# Redesigning a minibinder against an MmcQ/YjbR family protein

The binder covers a patch of strands, loops and short helices on a bacterial MmcQ/YjbR family DNA-binding protein. Aromatic side chains there sit among histidines, serines and several basic residues.

Target: MRSPIARLRRLCLSLPGAWEKVSHGEPTFWTGRKMFASFANAANHHGAGRHAVWCKATPVTQDLLLARSPARYFRPPYVGASGWIGIYLDSDPDWDEVAERLVHAHELAATKKRR

Starting binder, 83 residues: MPPISDARYRRFLAVFNQVLRELRARGLEEEAEALAAEIEREARRKGRSVREIFEAVARMAQNDPDLDDDLILFLIWDYLPNN

This is the structural model for those sequences.
């Protein structure tokens, strides 16, 4: 049996300075003091019965990805208002795309915002 | 542990209220009411005021001087029961 959590963990922890913290039983992934990704378990209230990852992004990227691939991307609760995206991880996800999204999420979180 | 400043809990509340305003502006009134009710329900469950709920959430990050709005939202979500 494949584990999307194990694959996600490997991808996230390969990024520079990334580290993991479990929050409410779910893996969350950080660089410095900023979270860039969180696993969303299918059994929890914030998944619609489907495993997913929430990744840091921007409102522009969120709009683009949801319009382009609505079967794969969604707006997560709370942080979705600030541009985070959800990516479903059930049923043969495109792990190259997931990895690309995680790289971008990590880059956003690692960047000290402007003056 | 240093005490939570008065300004920090107010920022957490302000960030939460901004989410409610954005949901309402997008016509998602039922979702906004559900989030507000979630906070009020937790306050009742713990026998605390809404202010005390946000003070407790702010305490979760009291040693994080670079707190941003996204982390605030995650801390609010993380504080609430998984129901």

Every structure and binding effect here comes from computation, not measurement. Each step makes paired substitutions in the template, meaning the best binder so far.

## Step 1: Asp64Ala and Asp68Ser

Given Asp64Ala and Asp68Ser, predicted binding drops. These loop aspartates form salt bridges with target Arg33 and Lys34, respectively. Neutral replacements cannot supply that charge pairing, though the variant's pose is too uncertain to confirm the explanation.

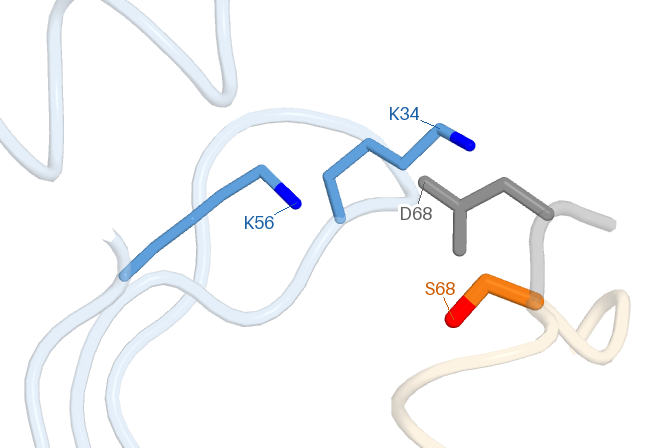
Asp68Ser near target Lys34 and Lys56, with the old side chain gray, the new one orange and target residues blue. Only one of the repeated predictions is pictured each time, with dashes for its possible hydrogen bonds; the discussion ignores those that don't recur across predictions.

## Step 2: Asn82Leu and Asn83Gln

Asn82Leu and Asn83Gln, placed in the template, leave predicted binding about where it was. At the binder's C-terminus, Leu82 only grazes target Asn44 and His45, as the asparagine does, while Gln83 settles closer against His45. The template is unchanged.

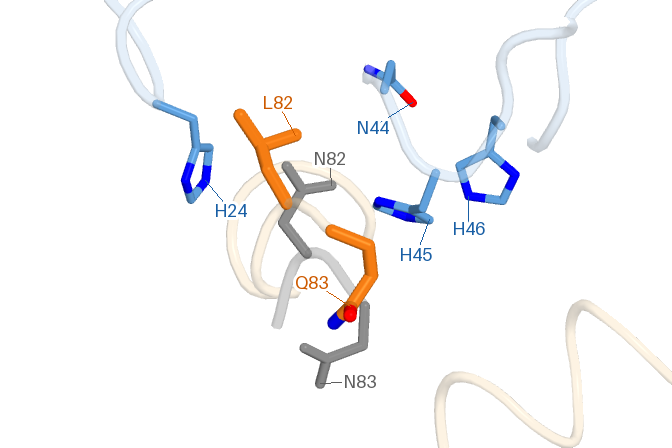
Asn82Leu and Asn83Gln beside target His24, Asn44, His45 and His46.

## Step 3: Met60Gln and Phe74Tyr

Summary for Met60Gln and Phe74Tyr: a predicted improvement, and both carry forward. In helix 4, binder Phe74 rests against target Met35, Trp54, Val79 and Trp84. Tyrosine keeps the Met35 contact, reaches Thr28 and hydrogen-bonds to Ser23, so its hydroxyl plausibly suits this partly polar site. Position 60, in helix 3, has no lasting target contact either way, but its contribution cannot be separated out.

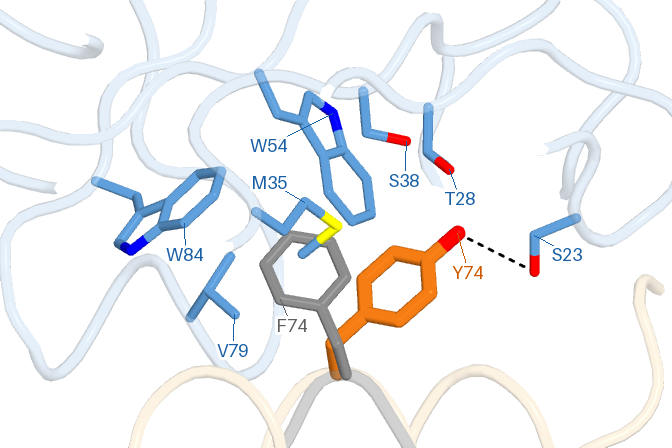
Phe74Tyr among target Ser23, Thr28, Met35, Trp54, Val79 and Trp84.

## Step 4: Arg26Ile and Asp66Arg

If you make Arg26Ile and Asp66Arg, predicted binding goes down. Binder Arg26, in helix 1, hydrogen-bonds to target Gln62 and pairs with Asp63, despite sitting near Arg75. Isoleucine gives up both bonds. In the loop, Asp66Arg replaces a salt bridge to target Arg33 with a positive charge near Arg33 and Lys112. Either change could hurt.

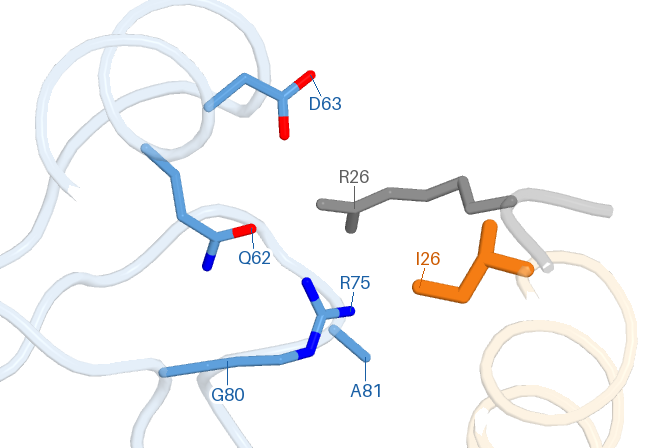
Arg26Ile near target Gln62, Asp63 and Arg75.

## Step 5: Ile39Lys and Asp78Asn

Predicted affinity class for Ile39Lys and Asp78Asn: compromised. Binder Asp78, in helix 4, hydrogen-bonds to target Ser23 and His24. Asparagine still touches His24 but bonds only to the Ser23 backbone, suggesting that a carboxylate fits better. Position 39, in helix 2, just brushes target Tyr78 either way, although neighboring binder Glu38 loses its bond to that tyrosine.

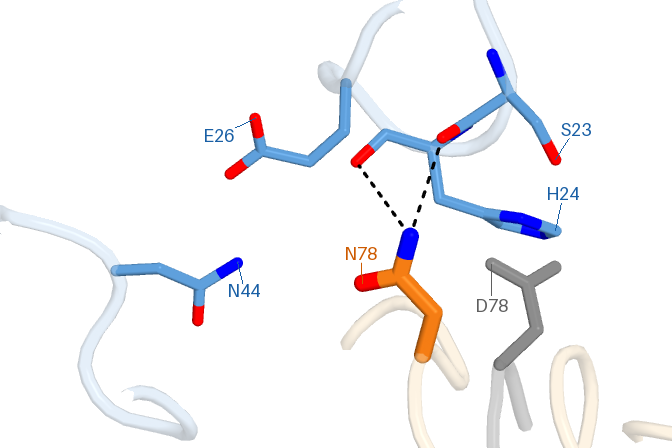
Asp78Asn beside target Ser23 and His24.

## Step 6: Glu38Tyr and Asn82Tyr

The short version for Glu38Tyr and Asn82Tyr: binding is predicted to worsen. Binder Glu38 hydrogen-bonds to target His45 and Tyr78, and the bulky replacement makes neither bond. Binder Tyr82 trades a hydrogen bond to target His45 for one to Asn44 and leans against His24 and His45, which apparently does not compensate.

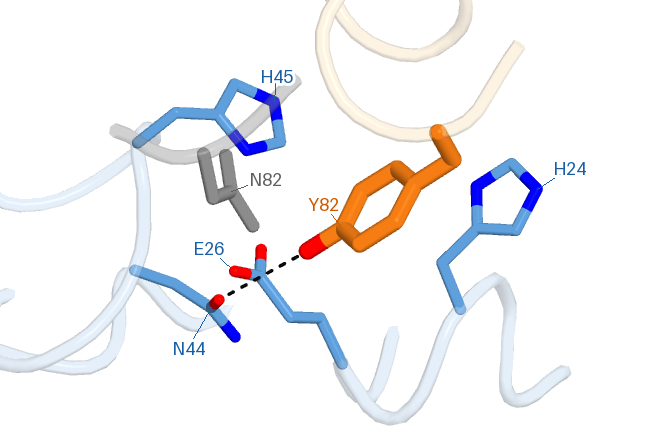
Asn82Tyr near target His24, Asn44 and His45, with the old binder overlaid on the new pose.

## Step 7: Leu35Met and Glu38Ser

Given Leu35Met and Glu38Ser, predicted binding stays roughly level, and the template stands. In helix 2, methionine covers target Tyr78 much as leucine does. Serine loses the bond to target His45 but keeps the one to Tyr78, hinting that this bond matters more than charge at position 38.

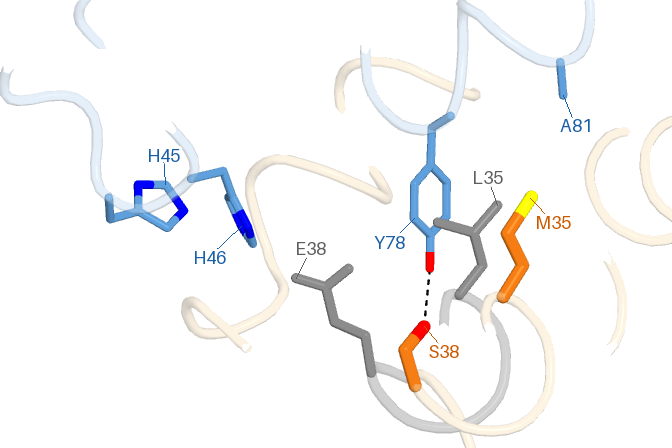
Leu35Met and Glu38Ser near target His45, His46 and Tyr78.

## Step 8: Arg26Ala and Asp66Glu

Arg26Ala and Asp66Glu, placed in the template, shift predicted binding unfavorably. Alanine cannot reach target Gln62 or Asp63. Glutamate preserves the negative charge at binder position 66 yet loses the salt bridge to target Arg33, so even this conservative substitution alters the contact.

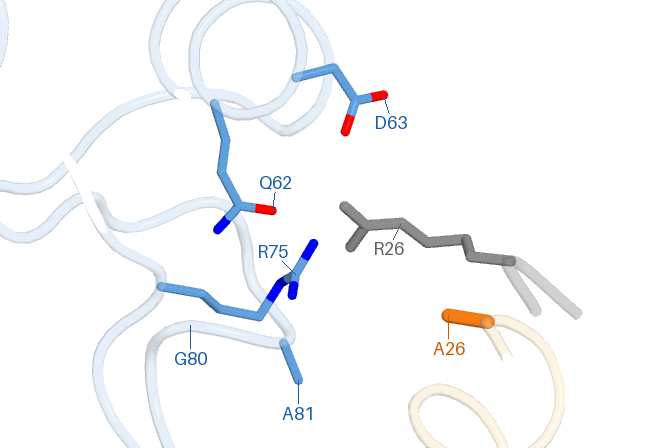
Arg26Ala near target Gln62, Asp63 and Arg75.

## Step 9: Glu38Met and Asp70Ser

Summary for Glu38Met and Asp70Ser: a predicted setback. Binder Asp70, in helix 4, pairs with target Lys56 and hydrogen-bonds to Ser82 and Trp84. Serine merely rests against Met35 and Trp84, while binder Met38 cannot reproduce the glutamate's hydrogen bonds. The binder shifts position, plausibly because polar anchors disappear from both helices.

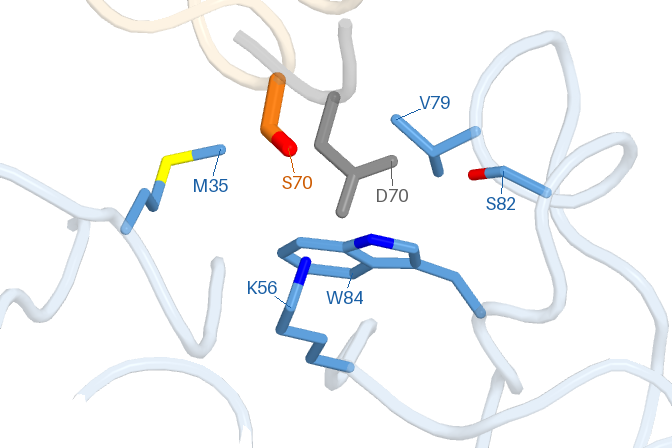
Asp70Ser among target Met35, Lys56, Ser82 and Trp84.

## Step 10: Arg26Asn and Asp66Ser

If you make Arg26Asn and Asp66Ser, predicted binding goes down. Binder Asn26 is polar, but short and uncharged, and finds no lasting partner. Binder Ser66 touches target Arg33 without a salt bridge. Losing Arg26 is a common thread with steps 4 and 8, though position 66 changes each time too.

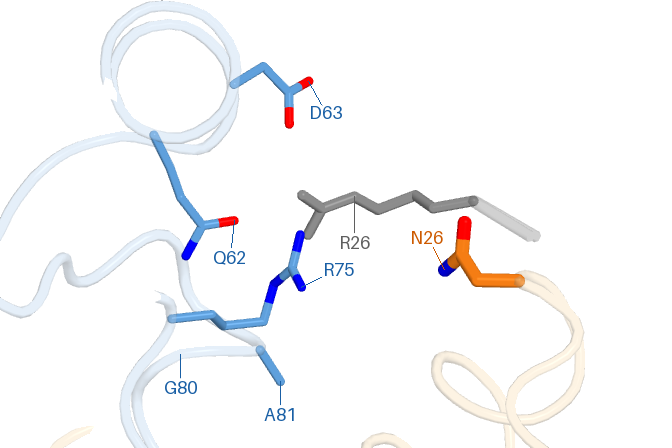
Arg26Asn near target Gln62, Asp63 and Arg75.

## Step 11: Leu73Ile and Trp77Phe

Predicted affinity class for Leu73Ile and Trp77Phe: severely compromised. In helix 4, binder Trp77 contacts target Trp54, Pro77 and Tyr78, whereas phenylalanine keeps only Tyr78. Binder Ile73 still meets target Tyr78 and Val79, but branches closer to the backbone than leucine and may fit differently. The binder moves, and its Phe16, Glu38 and Ile76 lose their interactions with target Tyr78, which may explain the size of the drop.

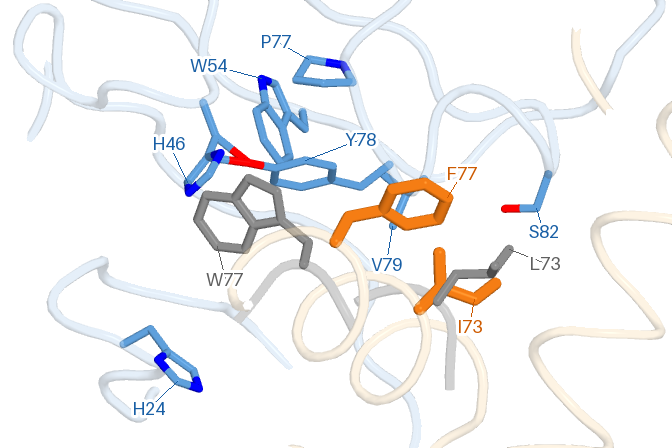
Leu73Ile and Trp77Phe near target Trp54, Pro77, Tyr78 and Val79.

## Step 12: Pro65Tyr and Pro81Ala

The short version for Pro65Tyr and Pro81Ala: better predicted binding, so both join the template. Binder Tyr65 skims target Arg33 from a loop position where proline has no lasting contact. Binder Ala81 gives up a faint contact with target His45, and elsewhere binder Tyr74 meets target Trp54. These small changes explain little. Removing prolines may let the loop and helix 4 settle differently.

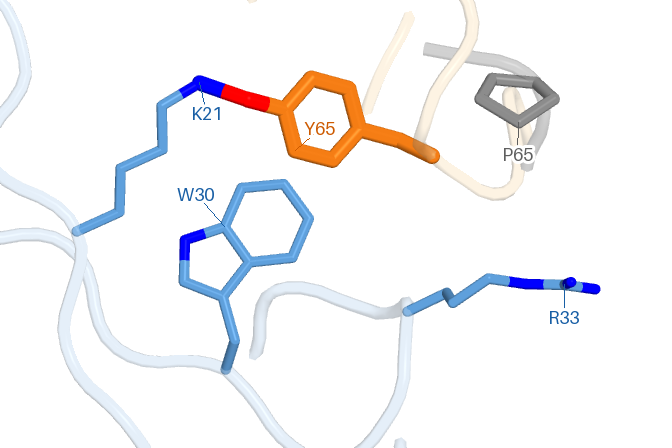
Pro65Tyr near target Lys21, Trp30 and Arg33, with the old binder overlaid on the new pose.

## Step 13: Val19Ala and Trp77Ala

Given Val19Ala and Trp77Ala, predicted binding rises sharply, and both carry forward. Binder Ala77 still contacts target Trp54 and Tyr78, while Ala19, in helix 1, has a lighter touch on target Ala81 than valine does. Helix 2 gains contacts, with binder Glu31 meeting target Arg75, Leu35 meeting Pro77, and Glu38 bonding to His45.

Less bulk may let the binder seat more snugly. Phenylalanine at position 77 is a much smaller trim and comes with a different partner, so step 11 need not conflict with this. Neither alanine can take sole credit.

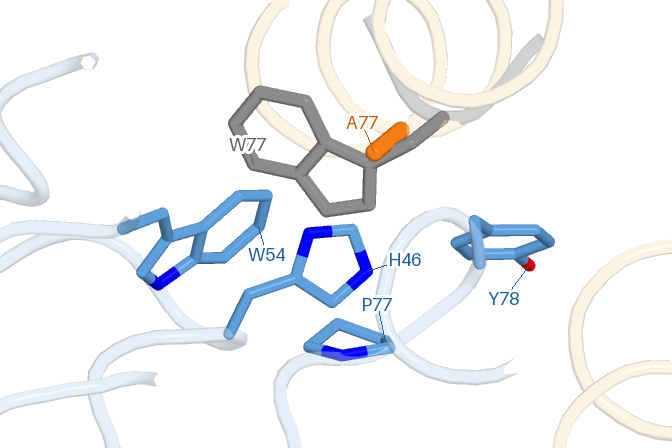
Trp77Ala near target His46, Trp54, Pro77 and Tyr78.

## Step 14: Asp66Glu and Leu71Glu

Asp66Glu and Leu71Glu, placed in the template, leave predicted binding essentially unchanged, and neither is kept. Binder Glu66 loses target Arg33. In helix 4, Glu71 preserves leucine's contact with target Trp30 and adds a hydrogen bond to the Met35 backbone. The effects may cancel, or the Arg33 bridge may be dispensable here.

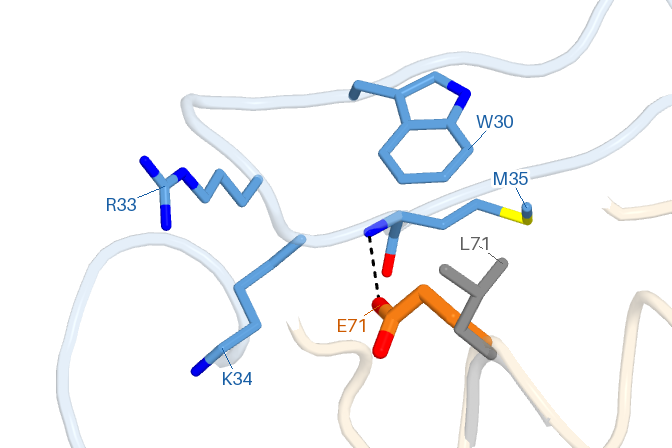
Leu71Glu near target Trp30, Arg33, Lys34 and Met35.

## Step 15: Glu22Ser and Leu71Glu

Summary for Glu22Ser and Leu71Glu: a large predicted setback. This time binder Glu71 leaves target Trp30 and only skirts Lys34 and Met35. In helix 1, Glu22Ser removes a marginal contact with target Ala81, and helix 2 loses interactions with target Arg75, His45 and His46. Since Leu71Glu is tolerated in step 14, Glu22Ser or the combination is suspect, though the contacts do not show why.

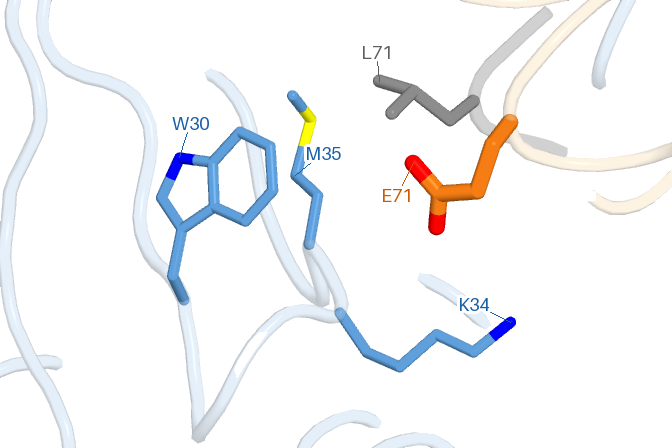
Leu71Glu near target Trp30, Lys34 and Met35.

## Step 16: Leu23Tyr and Leu73Asn

If you make Leu23Tyr and Leu73Asn, predicted binding goes down. In helix 1, tyrosine extends leucine's contact with target Ala81 to Arg75 and Gly80 and bonds to the Pro76 backbone, but binder Glu31 loses its packing against Arg75. Binder Asn73 stays against target Tyr78 and Val79, where a polar amide probably pays a price for shedding water.

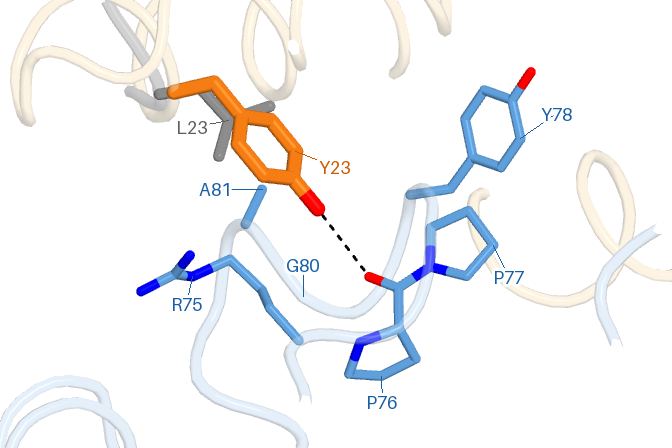
Leu23Tyr near target Arg75, Pro76, Gly80 and Ala81.

## The final template

The best design is the one from step 13, carrying Val19Ala, Met60Gln, Pro65Tyr, Phe74Tyr, Trp77Ala and Pro81Ala. It is predicted to bind far better than the starting binder, with a confidently modelled interface.

Final binder: MPPISDARYRRFLAVFNQALRELRARGLEEEAEALAAEIEREARRKGRSVREIFEAVARQAQNDYDLDDDLILYLIADYLANN

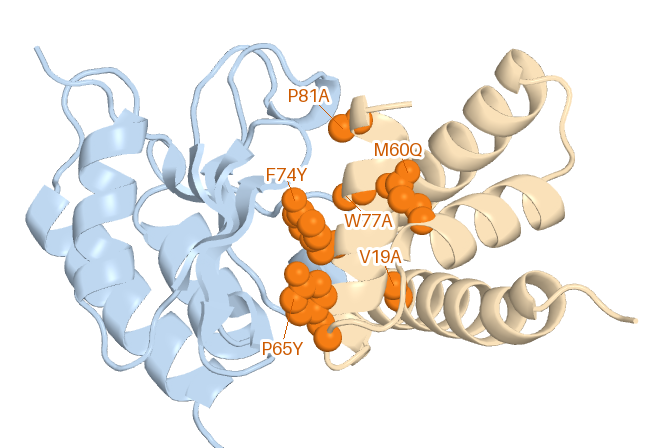
The whole final complex, with the target pale blue, the binder pale orange and the substituted side chains as orange spheres.

## What this target wants from a binder

The predictions favor a nonpolar cradle around target Tyr78, built from binder Phe16, Leu35, Leu73, Ile76, Ala77 and Leu80, with a hydrogen-bonding side chain at position 38. They favor small residues at binder positions 19 and 77, tested only together. Tyrosine suits position 74, where the final model has it against target Trp54 and bonded to Ser38, and position 65, where it lies against target Trp19, Lys21 and Trp30.

Around that core, the predictions favor matched polar partners: binder Arg26 for target Gln62 and Asp63, Asp70 for Lys56, Ser82 and Trp84, and Asp78 for Ser23 and His24. An acidic binder loop suits target Arg33 and Lys34.

They argue against stripping those anchors, adding positive charge beside target Arg33, putting tyrosine or methionine at binder position 38, or replacing binder Leu73 or Glu22. Each warning rests on paired substitutions, so the blame on any single position remains an inference.